# Mutating a nanobody against type II secretion system protein J

The target is protein J of the Marinomonas type II secretion system, possibly a single domain of it. Its modelled binding site consists of strands bearing both hydrophobic and polar side chains, together with nearby loops.

Target sequence: MSDTTADHTKELNQISRAMNWLERDVTQYIGKPIRNELGETLPSLVVADQALSFTHLGRSNALDKTQSQLQRVAYQVVNNGLQRVVWPVLDQVESSTPQIQKLTSATRFSVQVLTTEGWYEQWPINSSLPGQERSSIAIALRITLDTPRFGGITRLFELPRGVSTQRKGEQ

Starting nanobody: QVQLVESGGGLVQPRGSLRLSCAASGFTSRLYVTSWYRQAPGKEREMVSTIIGILGDTNYSDSVKGRFTISRDNAKNTVYLHMNSLKPEDTAVYYCNARNYDLDPWGQGTQVTVSS

In silico complex, binder last:
Amino acid sequence: MSDTTADHTKELNQISRAMNWLERDVTQYIGKPIRNELGETLPSLVVADQALSFTHLGRSNALDKTQSQLQRVAYQVVNNGLQRVVWPVLDQVESSTPQIQKLTSATRFSVQVLTTEGWYEQWPINSSLPGQERSSIAIALRITLDTPRFGGITRLFELPRGVSTQRKGEQ
Amino acid sequence: QVQLVESGGGLVQPRGSLRLSCAASGFTSRLYVTSWYRQAPGKEREMVSTIIGILGDTNYSDSVKGRFTISRDNAKNTVYLHMNSLKPEDTAVYYCNARNYDLDPWGQGTQVTVSS
């Protein structure tokens, strides 16, 4: 267990890189539901149990079409580390497994969703019965990461508007 | 300590069904990526199906798509593989694996034999 200036700098760099990953992923958020291999529609954004997942454009490459590069990403703390999990979203993932990386040491990962109707710690909202879920639009994510040396670090990440948002009359 | 225990294998006739179970202890399966693999004699281990715990997203190899279904029961901390329309080619030892960035535990395997 080390607590030198070098250890503090290393942790700060890891936290900074973790926040940059979050910003990059959220900036590329695609508000389009996906279908799993059972034909079930999955929400474009899920916040539950201190975990975050969403669909995003995983790659921007002038040589390749980005349409086939839609990915699903998830963030959560496991074993005192913030992990990022990525896998392809399309209808086919044959023999591949998701990519998993540790971003930084963390004890807790908290997400609040800013909507047109206030803040929620869960998304989608469980009033998902037909006719009741149309009233809220996710605008931003407020993310707090509890770190060993620097306590809670909070940042706000705006979700892109208008892209692939699925509301009646908006497409 | 993270542990995985498979069960539910056995001998079955072609076109029969089996349900395999992967019970986890020492962790919550909803926080892991859980996969079923299988290995037939003389062949390499191959992925059969994957479920992502918190999300419930699933993937299947082409050889089992439409016949096998992976699911989870978070209350029992167990992942299932429902195998239908079984073929002799499905004969293998089936292993369950759960992963996060830190750990990659495997179960001991359970034998599935489909009579020819």

All structures and outcomes here come from computation, not experiment. Residues are numbered sequentially along each chain, without an antibody numbering scheme. Every mutation is in the binder, and each variant is made from and compared with the incumbent, the best design so far.

## 1. Ile52Tyr

Does Ile52Tyr weaken or strengthen the association with the target? It is predicted to weaken it.

Ile52, in the binder's CDR2, rests against target Trp87. With tyrosine there, the binder cannot be placed reliably, which suggests that a long ring with a polar tip suits this spot less than a branched aliphatic side chain.

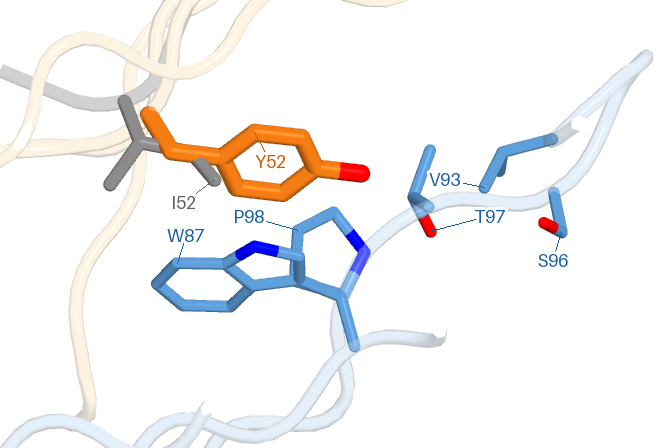
Ile52Tyr laid onto the earlier pose near target Trp87 and Pro98, with the old side chain gray, the new one orange and target residues blue. Dashes in these pictures mark polar contacts in a single prediction; the discussion ignores those that don't recur across predictions.

## 2. Val33Phe and Ile52Trp

Is the Val33Phe, Ile52Trp variant a stronger binder? No, it is predicted to be weaker.

In the incumbent, CDR1's Val33 meets target Val85, Pro98 and Ile100, while binder Ile52 meets target Trp87. The variant has no dependable pose. The large rings may crowd this hydrophobic patch, though neither can be blamed individually.

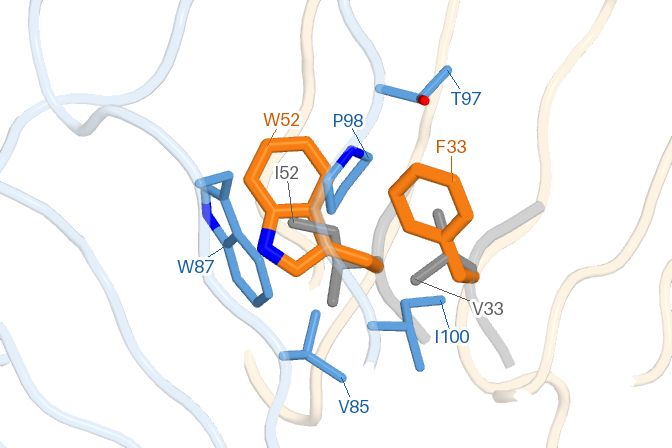
Val33Phe and Ile52Trp overlaid on the earlier pose, with target Val85, Trp87, Pro98 and Ile100.

## 3. Asn59Met and Arg99Lys

What is the expected consequence of Asn59Met with Arg99Lys for target engagement? Probably weaker engagement.

CDR2's Asn59 only grazes target Val93. CDR3's Arg99 hydrogen-bonds to the backbone of target Pro98 and lies against target Ile100. Lysine keeps the charge but may lack the reach for that bond. However, the variant's placement is uncertain, and the methionine could also contribute.

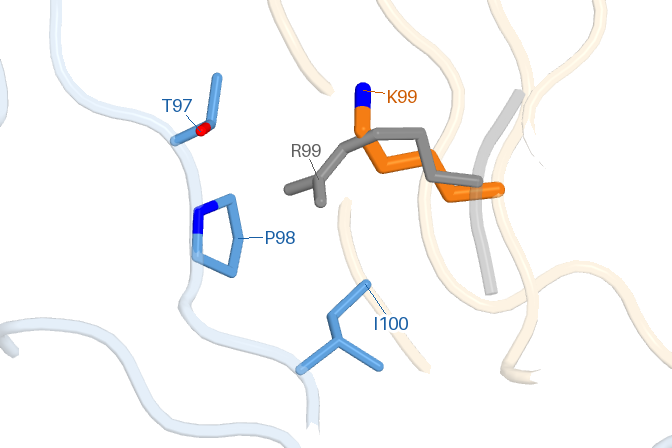
Arg99Lys overlaid on the earlier pose, with target Thr97, Pro98 and Ile100.

## 4. Tyr101Gln

Does the Tyr101Gln variant bind more tightly than the incumbent? No; predicted binding is weaker.

CDR3's Tyr101 hydrogen-bonds to the backbone of target Val78, Asn79 and Gly81 and nestles against target Val78, Gly81, Gln83 and Lys102. Its own backbone bonds to target Gln83. The variant finds no convincing pose, perhaps because glutamine offers hydrogen bonding without a rigid ring to fill this niche.

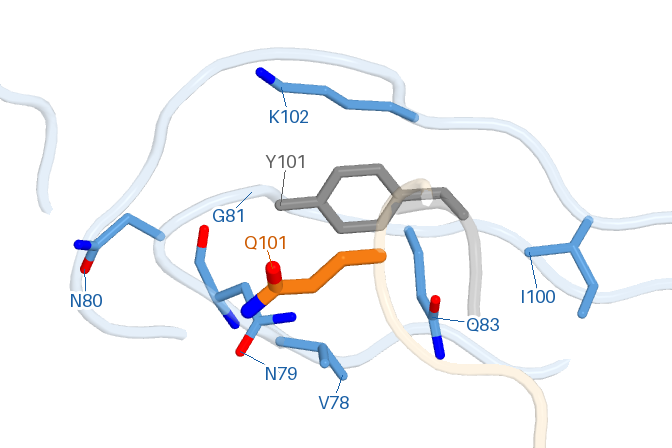
Tyr101Gln overlaid on the earlier pose, with target Val78, Asn79, Gly81, Gln83 and Lys102.

## 5. Thr58Met and Asn100Asp

Do Thr58Met and Asn100Asp weaken or strengthen the association? They are predicted to strengthen it.

CDR2's Thr58 merely brushes target Asn36 and Glu37, whereas the longer, nonpolar methionine reaches target Leu38. In CDR3, Asp100 sits against target Val78 just as asparagine does. The added hydrophobic contact is a plausible cause, but the mutations are not tested separately. Both are carried forward in the new incumbent.

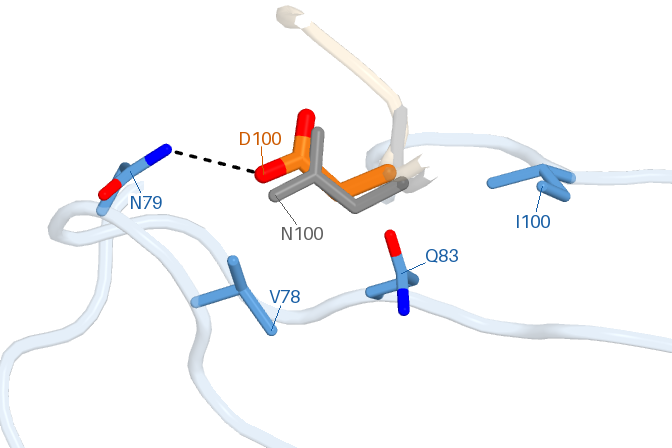
Asn100Asp with target Val78, Asn79, Gln83 and Ile100.

## 6. Ile52Tyr and Met58Phe

Is the Ile52Tyr, Met58Phe variant a stronger binder? No, it is computed to be far weaker.

Binder Ile52 now touches target Trp87 and Pro98, and binder Met58 touches target Leu38. Putting rigid rings at both positions leaves no trustworthy pose. The tyrosine is already unfavorable alone in the starting design, so the phenylalanine's share is unclear.

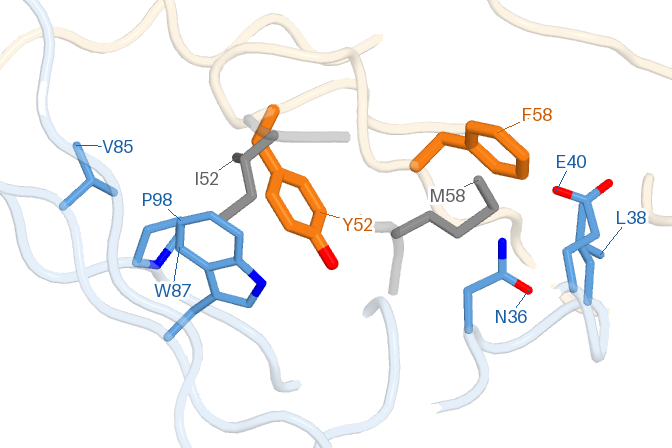
Ile52Tyr and Met58Phe with target Leu38, Val85, Trp87 and Pro98.

## 7. Ile52Leu and Ile54Ala

What are Ile52Leu and Ile54Ala predicted to do to target engagement? Probably weaken it.

Leucine keeps the size of the side chain facing target Trp87 and Pro98 but moves its branch point. Alanine shortens CDR2's Ile54, which leans on target Ala51. Either could loosen the hydrophobic fit, though the variant's contacts cannot be established.

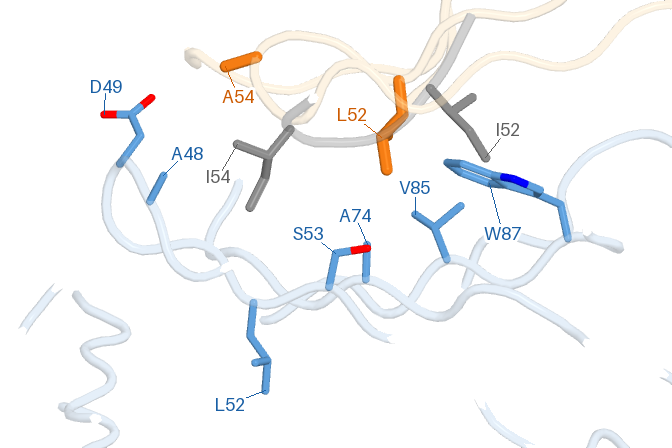
Ile52Leu and Ile54Ala with target Ala48, Asp49, Val85 and Trp87.

## 8. Arg99Trp

Does the Arg99Trp variant bind more tightly than the incumbent? No; modelled binding is much weaker.

Arginine's bond to the backbone of target Pro98 and its contact with target Ile100 come from a slender, flexible side chain. A bulky indole probably cannot reproduce that arrangement, and no reliable complex emerges.

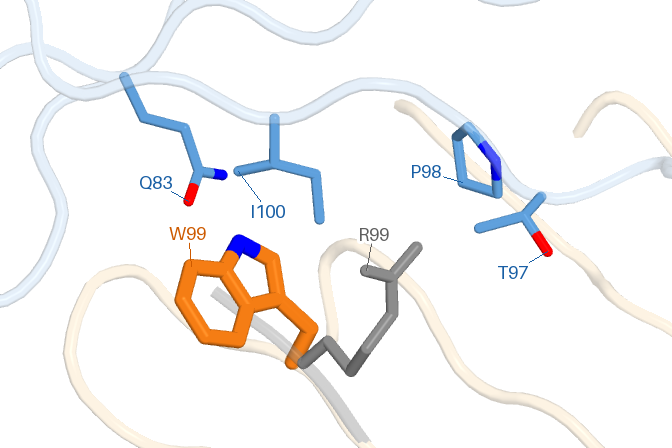
Arg99Trp overlaid on the earlier pose, with target Gln83, Thr97, Pro98 and Ile100.

## 9. Arg30Gly and Thr50Glu

Do Arg30Gly and Thr50Glu weaken or strengthen the association? They are predicted to weaken it greatly.

Glycine removes the salt bridge from CDR1's Arg30 to target Asp49 and may make the loop floppier. CDR2's Thr50 has no consistent target contact, but glutamate there could bring charge near the hydrophobic patch. The variant's pose is unresolved, and either mutation could be responsible.

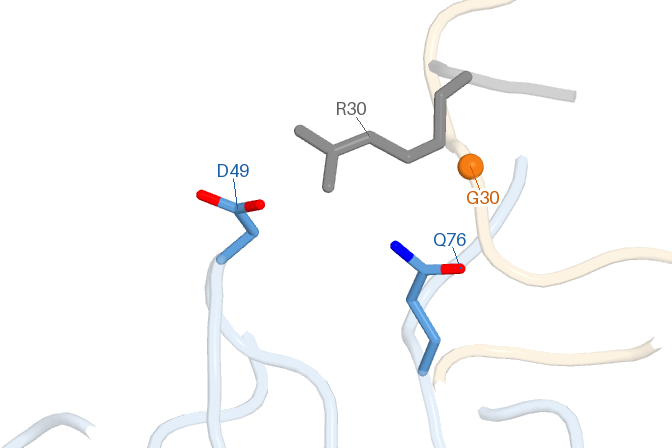
Arg30Gly overlaid on the earlier pose, with target Asp49 and Gln76.

## 10. Ile52Leu and Ile54Thr

Is the Ile52Leu, Ile54Thr variant a stronger binder? No, it is expected to be weaker.

Threonine keeps isoleucine's branching at the position facing target Ala51, but is smaller and polar. As with alanine, the binder cannot be placed with confidence. Both variants share Ile52Leu, so a poorer fit against target Trp87 and Pro98 could account for both.

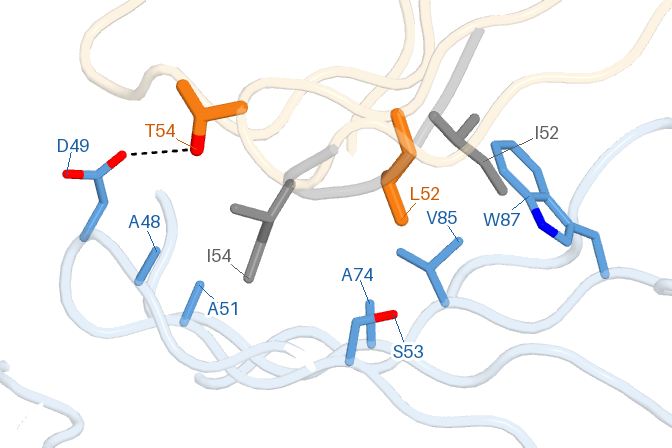
Ile52Leu and Ile54Thr with target Ala51, Ser53, Val85 and Trp87.

## 11. Ser29Phe

What is the predicted consequence of Ser29Phe for target engagement? Probably much stronger engagement.

CDR1's Ser29 only skims target Val78, and phenylalanine makes no lasting target contact, so its own contacts do not explain the gain. The pose shifts, however: binder Tyr32 now lies on target Val78 and hydrogen-bonds to target Asn79, and binder Val33 regains contact with target Val85. The ring may act indirectly by reshaping or steadying CDR1. This variant becomes the incumbent.

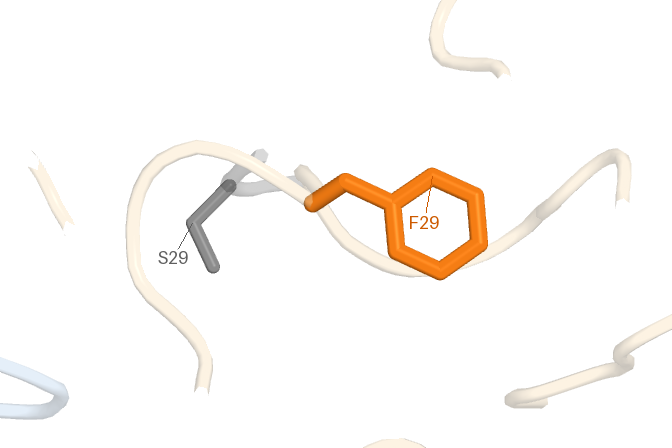
Ser29Phe with the old binder laid onto the new pose and no target residue near enough to draw.

## 12. Tyr32Phe and Tyr101His

Does the Tyr32Phe, Tyr101His variant bind more tightly than the incumbent? No; computed binding is weaker.

Lacking the hydroxyl, binder Phe32 loses the bond to target Asn79 and scarcely reaches target Val78. Binder His101 still touches target Asn79, Gln83 and Lys102 and bonds to the target backbone at Val78, but no longer at Asn79 or Gly81. Lost hydrogen bonds at either position could explain the decline.

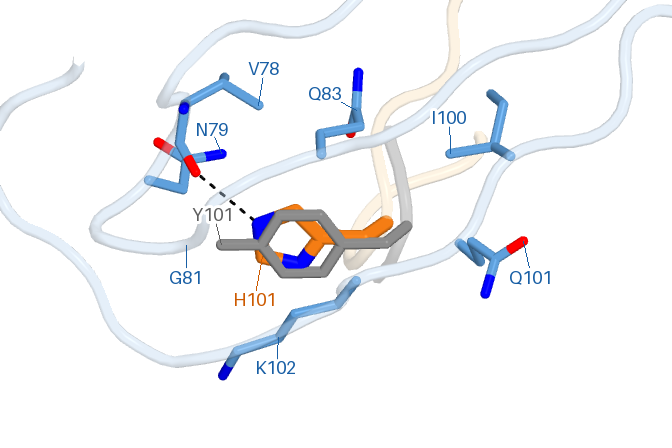
Tyr101His with target Val78, Asn79, Gly81, Gln83 and Lys102.

## 13. Leu55Gly

Does Leu55Gly weaken or strengthen the association? It is predicted to weaken it.

CDR2's Leu55 covers target Val46, Ala48, Ala51, Leu52 and Ser53, while glycine only brushes target Leu42. Its neighbors adjust too. Binder Thr50 leaves target Pro98, binder Ile52 leaves target Val85, and binder Ile54 loses its backbone bond to target Gln76. A new contact from Ile54 to target Val46 and a hydrogen bond from binder Asp57 to target Trp87 apparently do not compensate.

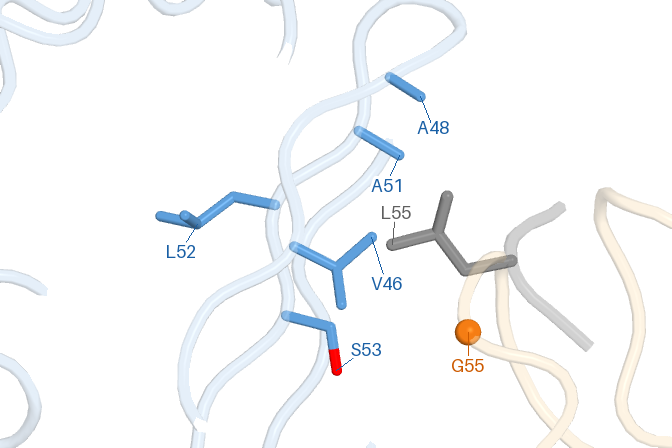
Leu55Gly with target Val46, Ala48, Ala51, Leu52 and Ser53.

## 14. Ile52Leu and Tyr101Arg

Is the Ile52Leu, Tyr101Arg variant a stronger binder? No, it is predicted to be far weaker.

The incumbent's Ile52 fits against target Val85, Trp87 and Pro98, and its Tyr101 lies between target Val78 and Lys102. Arginine replaces that ring with a positive charge, which the lysine might repel. With no credible pose, and Ile52Leu also present, the cause stays uncertain.

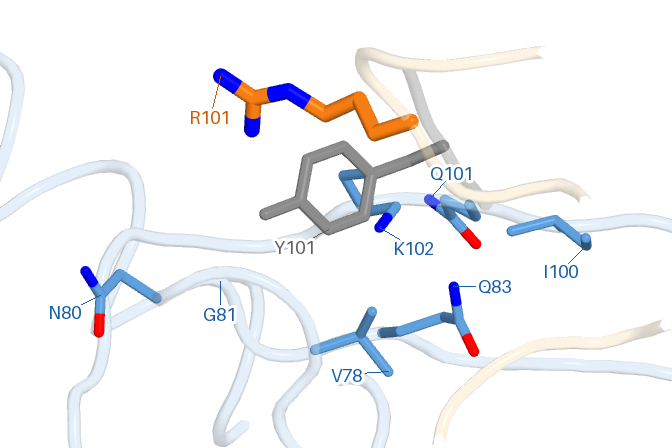
Tyr101Arg with target Val78, Gly81, Gln83 and Lys102.

## 15. Tyr32His and Tyr101Gln

What are Tyr32His and Tyr101Gln expected to do to target engagement? Probably weaken it sharply.

Binder His32 keeps no steady hold on target Val78 or Asn79. Binder Gln101 hydrogen-bonds to target Gln83 and the backbone of target Val78, and touches target Lys102. It loses most of the tyrosine's packing, though, and the bonds to target Asn79 and Gly81. Together, the mutations appear to loosen the grip around this target loop.

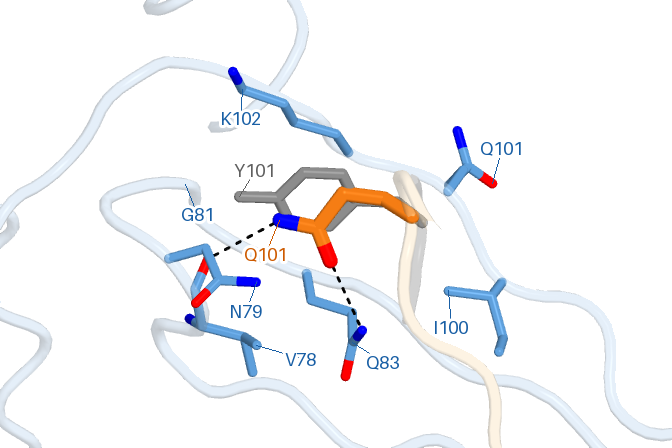
Tyr101Gln with target Val78, Asn79, Gly81, Gln83 and Lys102.

## Which design comes out best?

The best design carries Ser29Phe, Thr58Met and Asn100Asp. Its interface is modelled with confidence, and it is predicted to bind far better than the starting nanobody.

Final sequence: QVQLVESGGGLVQPRGSLRLSCAASGFTFRLYVTSWYRQAPGKEREMVSTIIGILGDMNYSDSVKGRFTISRDNAKNTVYLHMNSLKPEDTAVYYCNARDYDLDPWGQGTQVTVSS

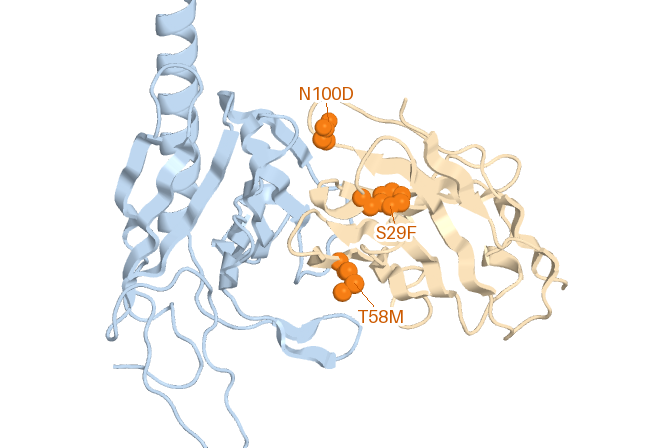
The final complex, with the target pale blue, the binder pale orange and side chains that differ from the start as orange spheres.

## What does this target want from a binder?

The predictions favor aliphatic side chains over the strands: binder Val33 and Ile52 on the patch formed by target Val85, Trp87, Pro98 and Ile100, and binder Ile54 and Leu55 around target Ala51. Near target Val78 and Asn79, they favor tyrosines at binder positions 32 and 101, which combine ring packing with hydrogen bonding. They also retain binder Arg99 for the backbone of target Pro98 and binder Arg30 for target Asp49. The evidence is clearest at binder positions 52, 55, 99 and 101, each mutated alone.

Binder Met58 and Asp100 are favored as a pair, and Phe29 is favored despite lacking a steady target contact. The changes to avoid, by these predictions, are aromatic bulk at binder positions 52 or 99, removing the side chain of Leu55, and trading Tyr101 for the polar or charged residues tried here.